The target was an XkdX family protein from Clostridium perfringens, with the sequence: MAYELCKFQIQGGNYNKKEMEENLILFKMTNQLTSQQYLELYNMINPVVIAQPKVEESNVVVTPTETKVIEPQA

The starting binder was a 120-residue nanobody: EVQLLESGGGEVQPGGSLRLSCAASGFTLSNYFMSWYRQAPGKQREWVSVIGRYGLTIYAESVKGRFTISRDNAKNTLYLQMSSLRAEDTAVYYCARFDYEDAGNYWLSWGQGTLVTVKP

Predicted structure:
């Protein structure tokens, strides 16, 4: 099933992020994933950057940089 | 202007084969999700197959193993190779270009359709 295969690839790190995002959209549009399954898988590859204290004692200001930079393609 | 022109429909016997073509103009076909839908008499239009920009192909269960979607980027043409045709495959087949902003915000641009009739 699409959900289980995608989840396995994402958990194992064996995927290209841009390609997987587009494939998840295709699976959602073709009803191979439910809306909940799509959202779950999307969030696994695009985790929300949550401002959290890292190590206590230091309010290190982390610039919001955890959006992964997708390198420009030629 | 976006145009999609289907061809290749016709009458075949059960077990036969046809290849449908969809000539695209006004856009580069490989930059879009491209799909085939079909509509049998008295039924709602149903999805048949899609090809993604990275080459992922997905098929409806009813056609898996019998139909193959492909494209020829040099000719800007989408294909549907149909094999082992059955009476229930009788329908008007539509080529569609898929556009999206996100998975919940999408729309389709349709061709005119080509009739496939599988005679009993």
């Amino acid at each position: 099933m699409a959900y289980e295969l995608c989840k396995f690839q994402i958990q194992g790190g064996n995927y290209n992020k841009k390609e997987m995002e587009e494939n998840l959209i295709l699976f959602k549009m073709t009803n191979q994933l439910t809306s909940q399954q799509y959202l779950e898988l999307y969030n696994m590859i695009n985790p929300v950057v949550i401002a959290q204290p890292k190590v206590e004692e230091s309010n290190v200001v982390v610039t919001p940089t955890e959006t992964k930079v997708i390198e420009p393609q030629a | 202007e976006v145009q999609l022109l289907e061809s290749g429909g016709g009458e075949v016997q059960p077990g036969g084969s046809l290849r449908l073509s969809c000539a695209a103009s006004g856009f580069t076909l490989s930059n879009y999700f491209m799909s085939w839908y079909r509509q049998a008499p008295g039924k709602q239009r149903e999805w048949v197959s899609v090809i993604g920009r990275y080459g992922l192909t997905i098929y409806a269960e009813s056609v898996k193993g019998r139909f193959t979607i492909s494209r020829d980027n040099a000719k800007n043409t989408l294909y549907l190779q149909m094999s082992s045709l059955r009476a229930e495959d009788t329908a008007v087949y539509y080529c569609a270009r898929f556009d999206y902003e996100d998975a919940g915000n999408y729309w389709l641009s349709w061709g005119q359709g080509t009739l496939v009739t599988v005679k009993p």

The site was a largely helical surface of the target, where hydrophobic I25, L26, F27 and M29 lay beside charged K18, E19, E22 and K28. The binder met it mainly through its CDR2 and CDR3 loops, helped by F33 in CDR1 and W47 in the framework. Residues are numbered sequentially along each chain, not by an antibody scheme. All structures and outcomes described here were computed, and none was measured.

The first round made two CDR3 edits, A103→I and Y106→F. Binder A103 had only grazed target Y38, while Y106 rested on M29. With both edits, predicted affinity stayed about where it was, and neither was kept. In a shifted pose, I103 lay against target I25 and K28 and F106 still met M29, so the added contact brought no evident net gain.

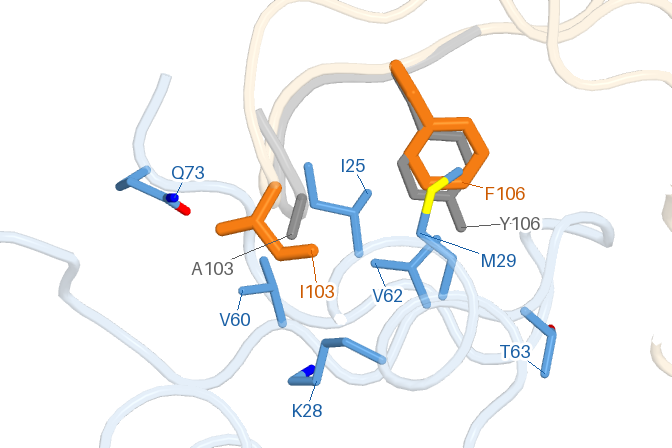
A103→I and Y106→F with target I25, K28 and M29, showing old side chains in gray, new ones in orange and target residues in blue. In every panel, a dashed line is a polar contact in that particular model; the discussion ignores those that don't recur across predictions.

The second round made I58→A in CDR2, where the isoleucine had touched target L26, F27 and Q32. The variant was scored as strongly detrimental and could not be placed confidently on the target. Alanine lacks most of isoleucine's nonpolar bulk, and probably left this hydrophobic patch poorly covered.

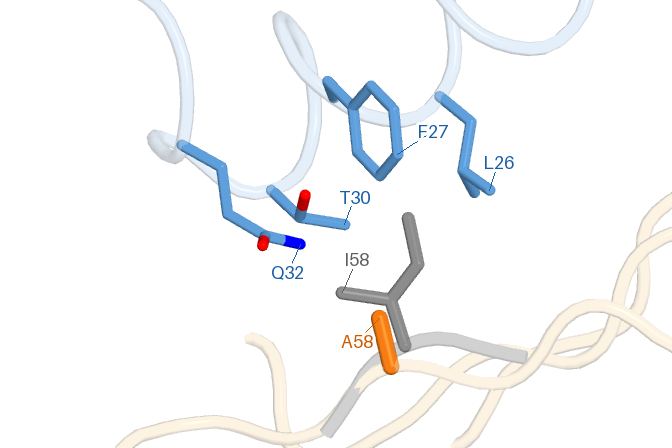
I58→A with target L26, F27, T30 and Q32.

The third round combined F98→P and Y100→F in CDR3, whose original rings lay on target M29 and I25, respectively. The variant's predicted affinity sank below that of the best design so far, and no reliable pose emerged. Proline may have strained the loop, or the tyrosine hydroxyl may have mattered; the two effects could not be separated.

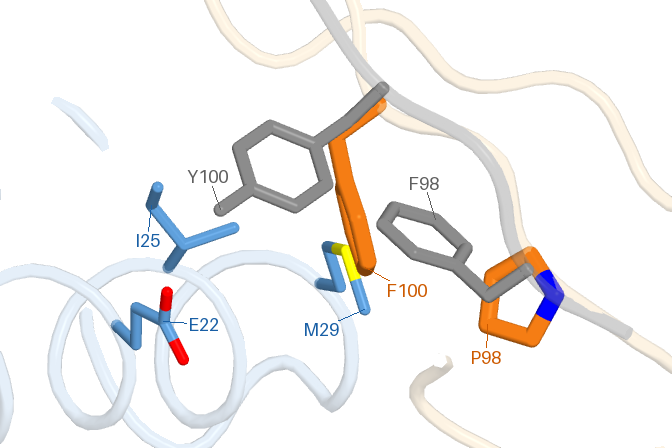
F98→P and Y100→F laid onto the earlier pose, with target E22, I25 and M29.

The fourth round made Y54→R and L56→Q in CDR2. Binder Y54 had lain across target K18, E19 and E22, and L56 against N23, L26 and F27. With these edits, predicted affinity fell, and the pose became uncertain. Glutamine plausibly suited the nonpolar patch less well than leucine, and arginine might have been repelled by target K18, but neither edit could be blamed alone.

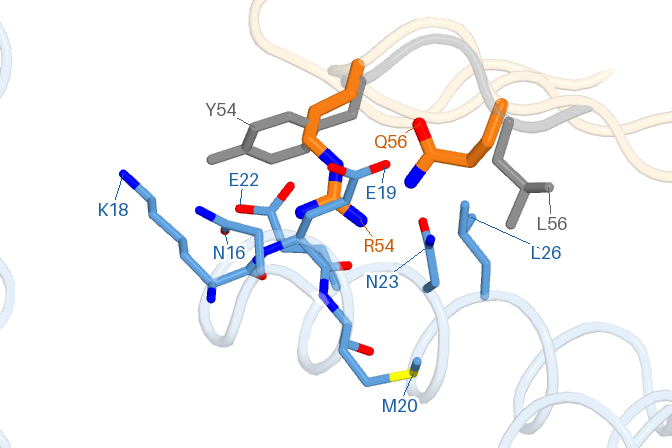
Y54→R and L56→Q laid onto the earlier pose, with target K18, E19, E22, N23 and L26.

The fifth round paired I58→A with F98→W, altering the binder's contacts with target L26, F27 and Q32 and with M29, respectively. The computed verdict was strongly unfavorable, with no dependable pose. Because I58→A alone had already caused a large loss, the result said little about tryptophan.

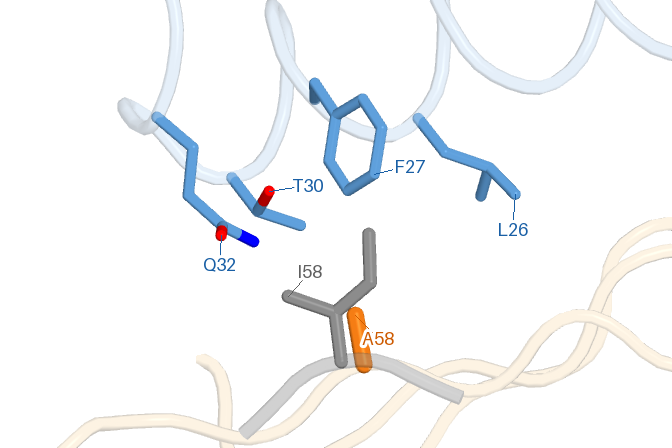
The I58→A edit of this pair, with target L26, F27, T30 and Q32.

The sixth round made Y54→E, replacing the binder ring that covered target K18, E19 and E22. The variant's predicted affinity dropped far below that of the best design so far. Its contacts could not be established, but the edit removed a broad packing surface and probably brought a negative charge close to two target glutamates.

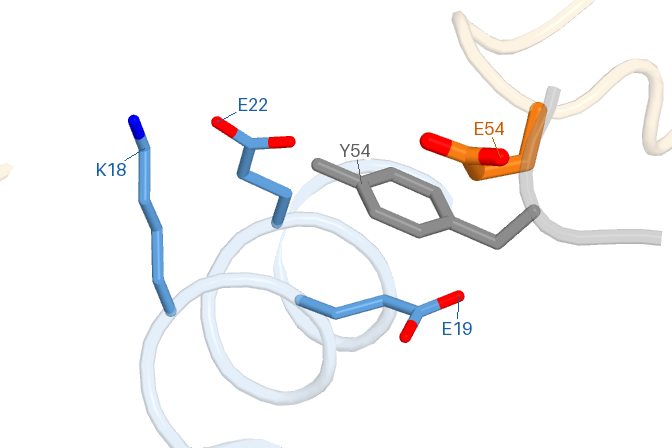
Y54→E with target K18, E19 and E22.

The seventh round combined I58→L, at the contact with target L26, F27 and Q32, and Y106→F, at the contact with M29. With the pair, modelled affinity declined, and the binder had no trustworthy placement. Y106→F had been tolerated alongside A103→I, which cast suspicion on leucine's different branching without isolating it.

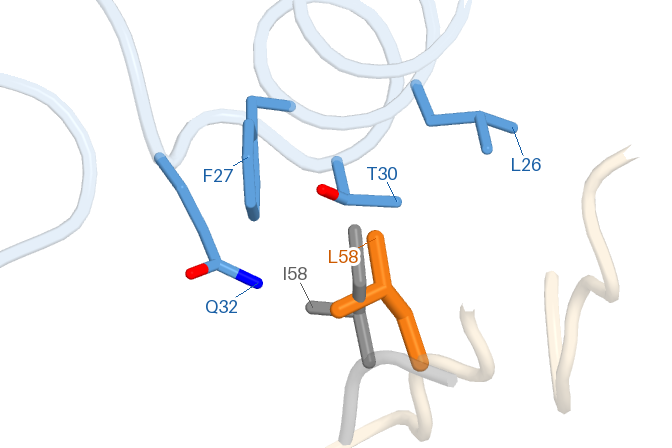
I58→L with target L26, F27, T30 and Q32.

The eighth round made L56→F, where the binder's leucine had nestled against target N23, L26 and F27. The variant was scored as detrimental, and its pose was unresolved. Both side chains are hydrophobic, so the larger, rigid ring probably fitted the available space less well.

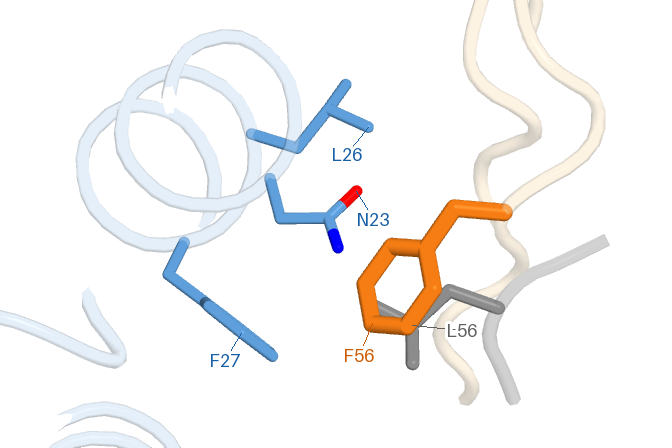
L56→F with target N23, L26 and F27.

The ninth round, still working from the starting binder, made G104→D at a CDR3 glycine with no consistent target contact. The variant's predicted affinity rose above that of the best design so far, and the edit was carried forward. The pose shifted, D104 formed a salt bridge with target K28, and binder A103 settled against I25. A side chain able to reach this lysine probably gave the loop an anchor that glycine could not supply.

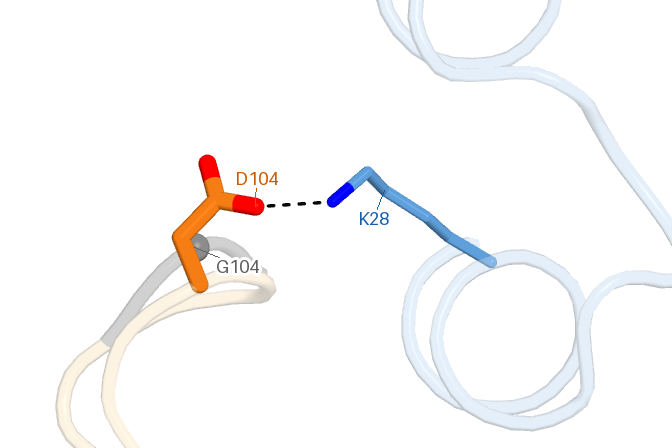
G104→D with target K28.

The tenth round made I58→L alone, in a design where the isoleucine touched target L26, F27, T30 and Q32. With this edit, predicted affinity fell. Leucine retained L26 and F27 but lost T30 and Q32. Since the two residues are isomers, the patch appeared to favor isoleucine's particular shape, branched close to the backbone.

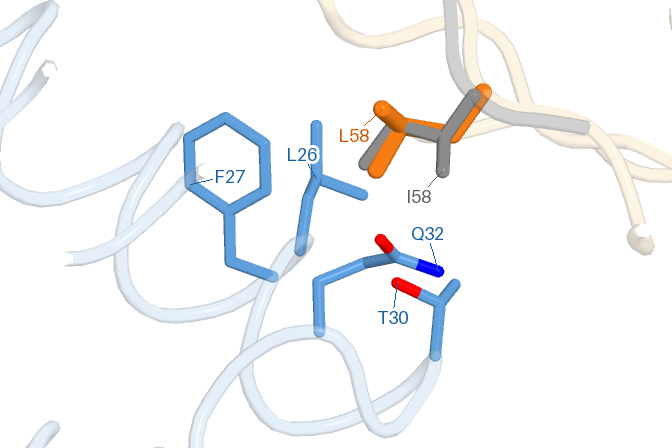
The single edit I58→L, with target L26, F27, T30 and Q32.

The eleventh round made I58→F at the same contact with target L26, F27, T30 and Q32. It was scored as severely detrimental and gave no credible pose. The ring was probably too bulky for a space in which smaller, larger and differently branched side chains had all fared worse than isoleucine.

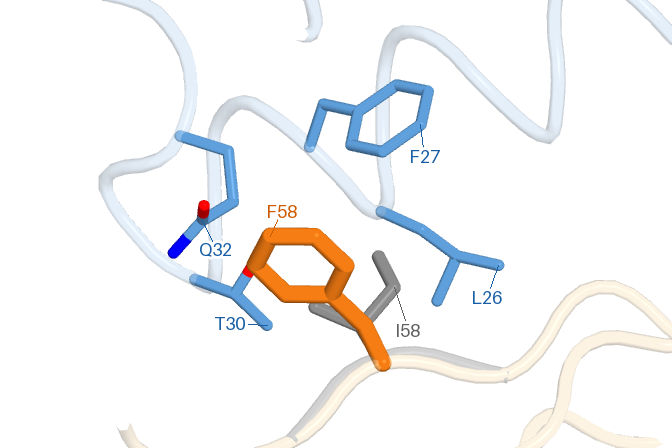
I58→F laid onto the earlier pose, with target L26, F27, T30 and Q32.

The twelfth round combined Y54→H and Y106→F. The first tyrosine had covered target K18, E19 and E22, and the second M29. The variant's expected affinity sank below that of the best design so far. H54 touched E19 and hydrogen-bonded to E22 but no longer reached K18; F106 stayed on M29, and binder A103 lost target I25. The hydrogen bond may not have repaid the lost packing, although the edits were not separated here.

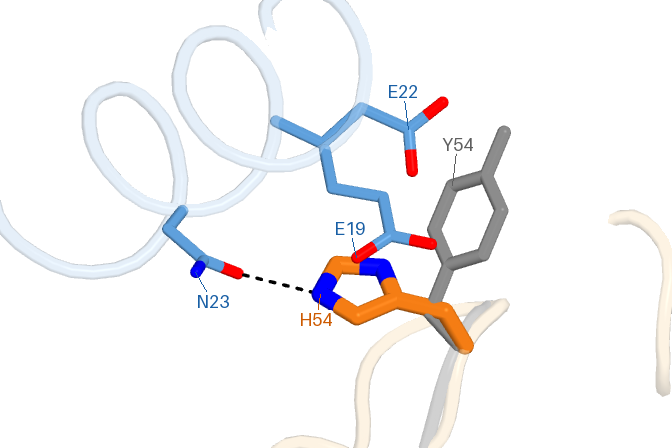
Y54→H with target E19, E22 and N23.

The thirteenth round made F33→P in CDR1 and Y100→T in CDR3. Binder F33 had contacted target E22, L26 and M29, and Y100 had rested on I25. With both edits, predicted affinity rose, and both were retained. P33 kept E22 and L26, whereas T100 only brushed I25. Binder R53 gained packing and a backbone hydrogen bond with target E22, and binder F98 reached L26 as V50 lost it. Removing bulk may have let neighboring residues seat more closely, but the credit belonged to the pair.

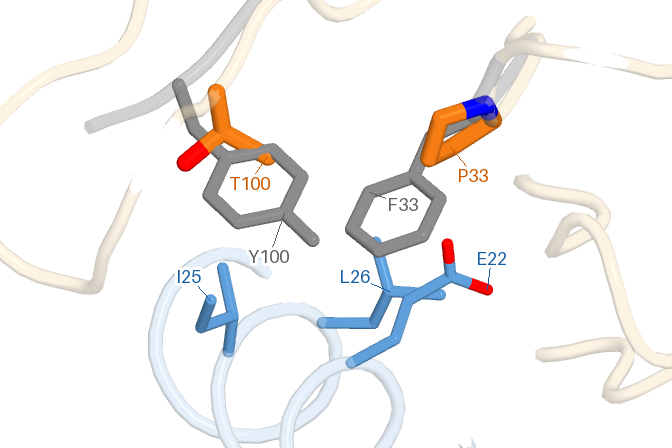
F33→P and Y100→T with target E22, I25 and L26.

The fourteenth round tested Y54→H alone, with the tyrosine still spanning target K18, E19 and E22. The computed verdict was unfavorable. The pose moved, and histidine touched only E19. Together with the other substitutions here, this suggested that tyrosine's broad ring served by lying along the carbon portions of all three charged side chains.

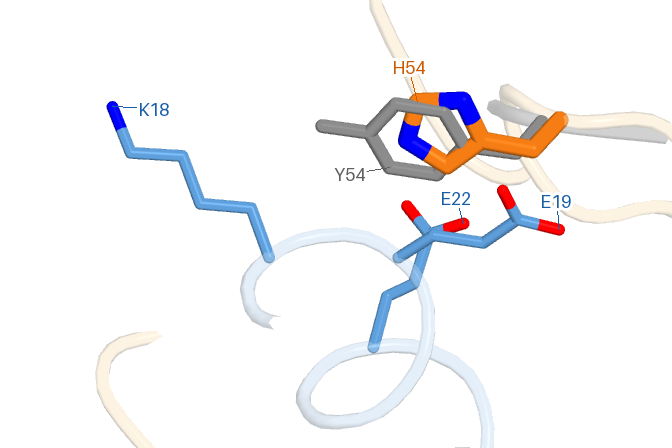
Y54→H with target K18, E19 and E22.

The fifteenth round made F98→I in CDR3, where the ring touched target L26 and M29. The variant's predicted affinity climbed above that of the best design so far, and the edit was kept. In a shifted pose, I98 contacted only M29, so the contacts did not explain the gain. A more compact hydrophobic residue may have let the loop sit more comfortably.

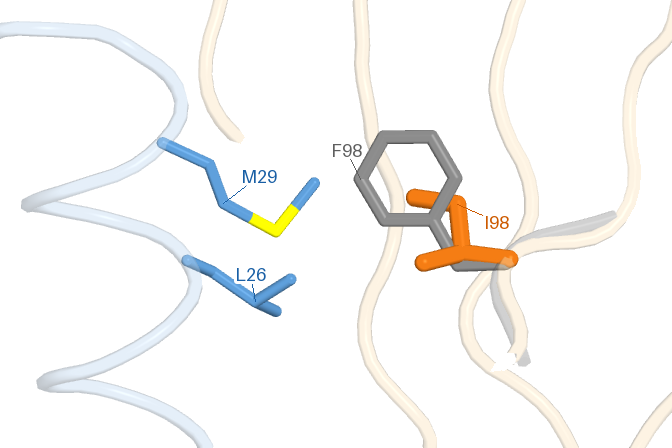
F98→I with target L26 and M29.

The sixteenth round combined T100→Y and D104→F in CDR3. The threonine had scarcely reached target I25, and the aspartate had formed the salt bridge with K28. With these edits, modelled affinity increased, and both were carried forward. The restored Y100 lay against target E22 and I25 and hydrogen-bonded to E22, while F104 met K28, S35, Y38 and L39. Wider packing plausibly made up for the salt bridge, though each edit's share remained unknown.

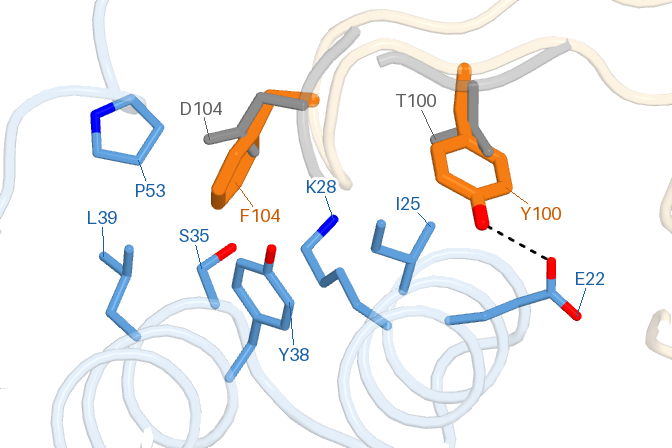
T100→Y and D104→F with target E22, I25, K28, S35, Y38 and L39.

The seventeenth round made P33→V in CDR1 and L108→A in CDR3. The proline now touched only target L26, and the leucine had no persistent target contact. The variant was scored as about equal to the best design so far and was not adopted. The pose shifted: V33 met target E22 and L26, binder Y100 gained M29, F104 lost L39, and A108 made no steady contact. These small changes may have offset one another.

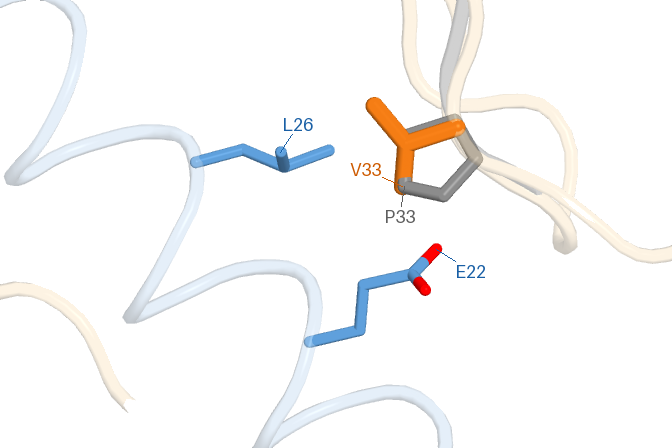
P33→V with target E22 and L26.

The best design overall came from the sixteenth round. It differed from the start by F33→P, F98→I and G104→F, had a confidently modelled interface, and was predicted to bind far better. Its sequence was: EVQLLESGGGEVQPGGSLRLSCAASGFTLSNYPMSWYRQAPGKQREWVSVIGRYGLTIYAESVKGRFTISRDNAKNTLYLQMSSLRAEDTAVYYCARIDYEDAFNYWLSWGQGTLVTVKP

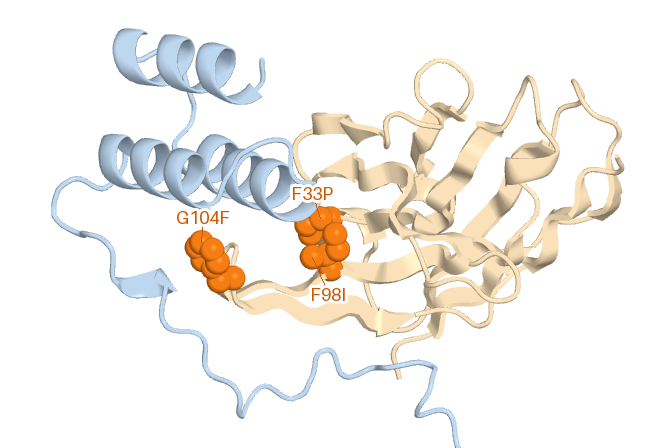
The final complex, with the target in pale blue, the binder in pale orange and side chains that differ from the start as orange spheres.

Taken together, the predictions favored a closely fitted CDR2, with binder I58 and L56 on the hydrophobic patch at target L26 and F27, and Y54 across K18, E19 and E22. They disfavored shrinking, enlarging or rebranching I58, placing phenylalanine at 56, and replacing Y54 with histidine or especially glutamate. Binder R53, salt-bridged to target E22, and W47, resting on T30, also formed part of the interface but were never varied.

The other loops allowed more freedom. There the predictions favored isoleucine over phenylalanine at binder position 98, joining Y106 on target M29, and a side chain at 104 that reached target K28. Aspartate served there, but the best combination paired phenylalanine, extending toward target Y38 and L39, with tyrosine at 100 on E22 and I25. A compact residue at binder position 33 appeared sufficient beside target L26, although it was only tested in paired edits. Across the site, the predictions rewarded side chains that matched the local shape more consistently than they rewarded added hydrophobic bulk.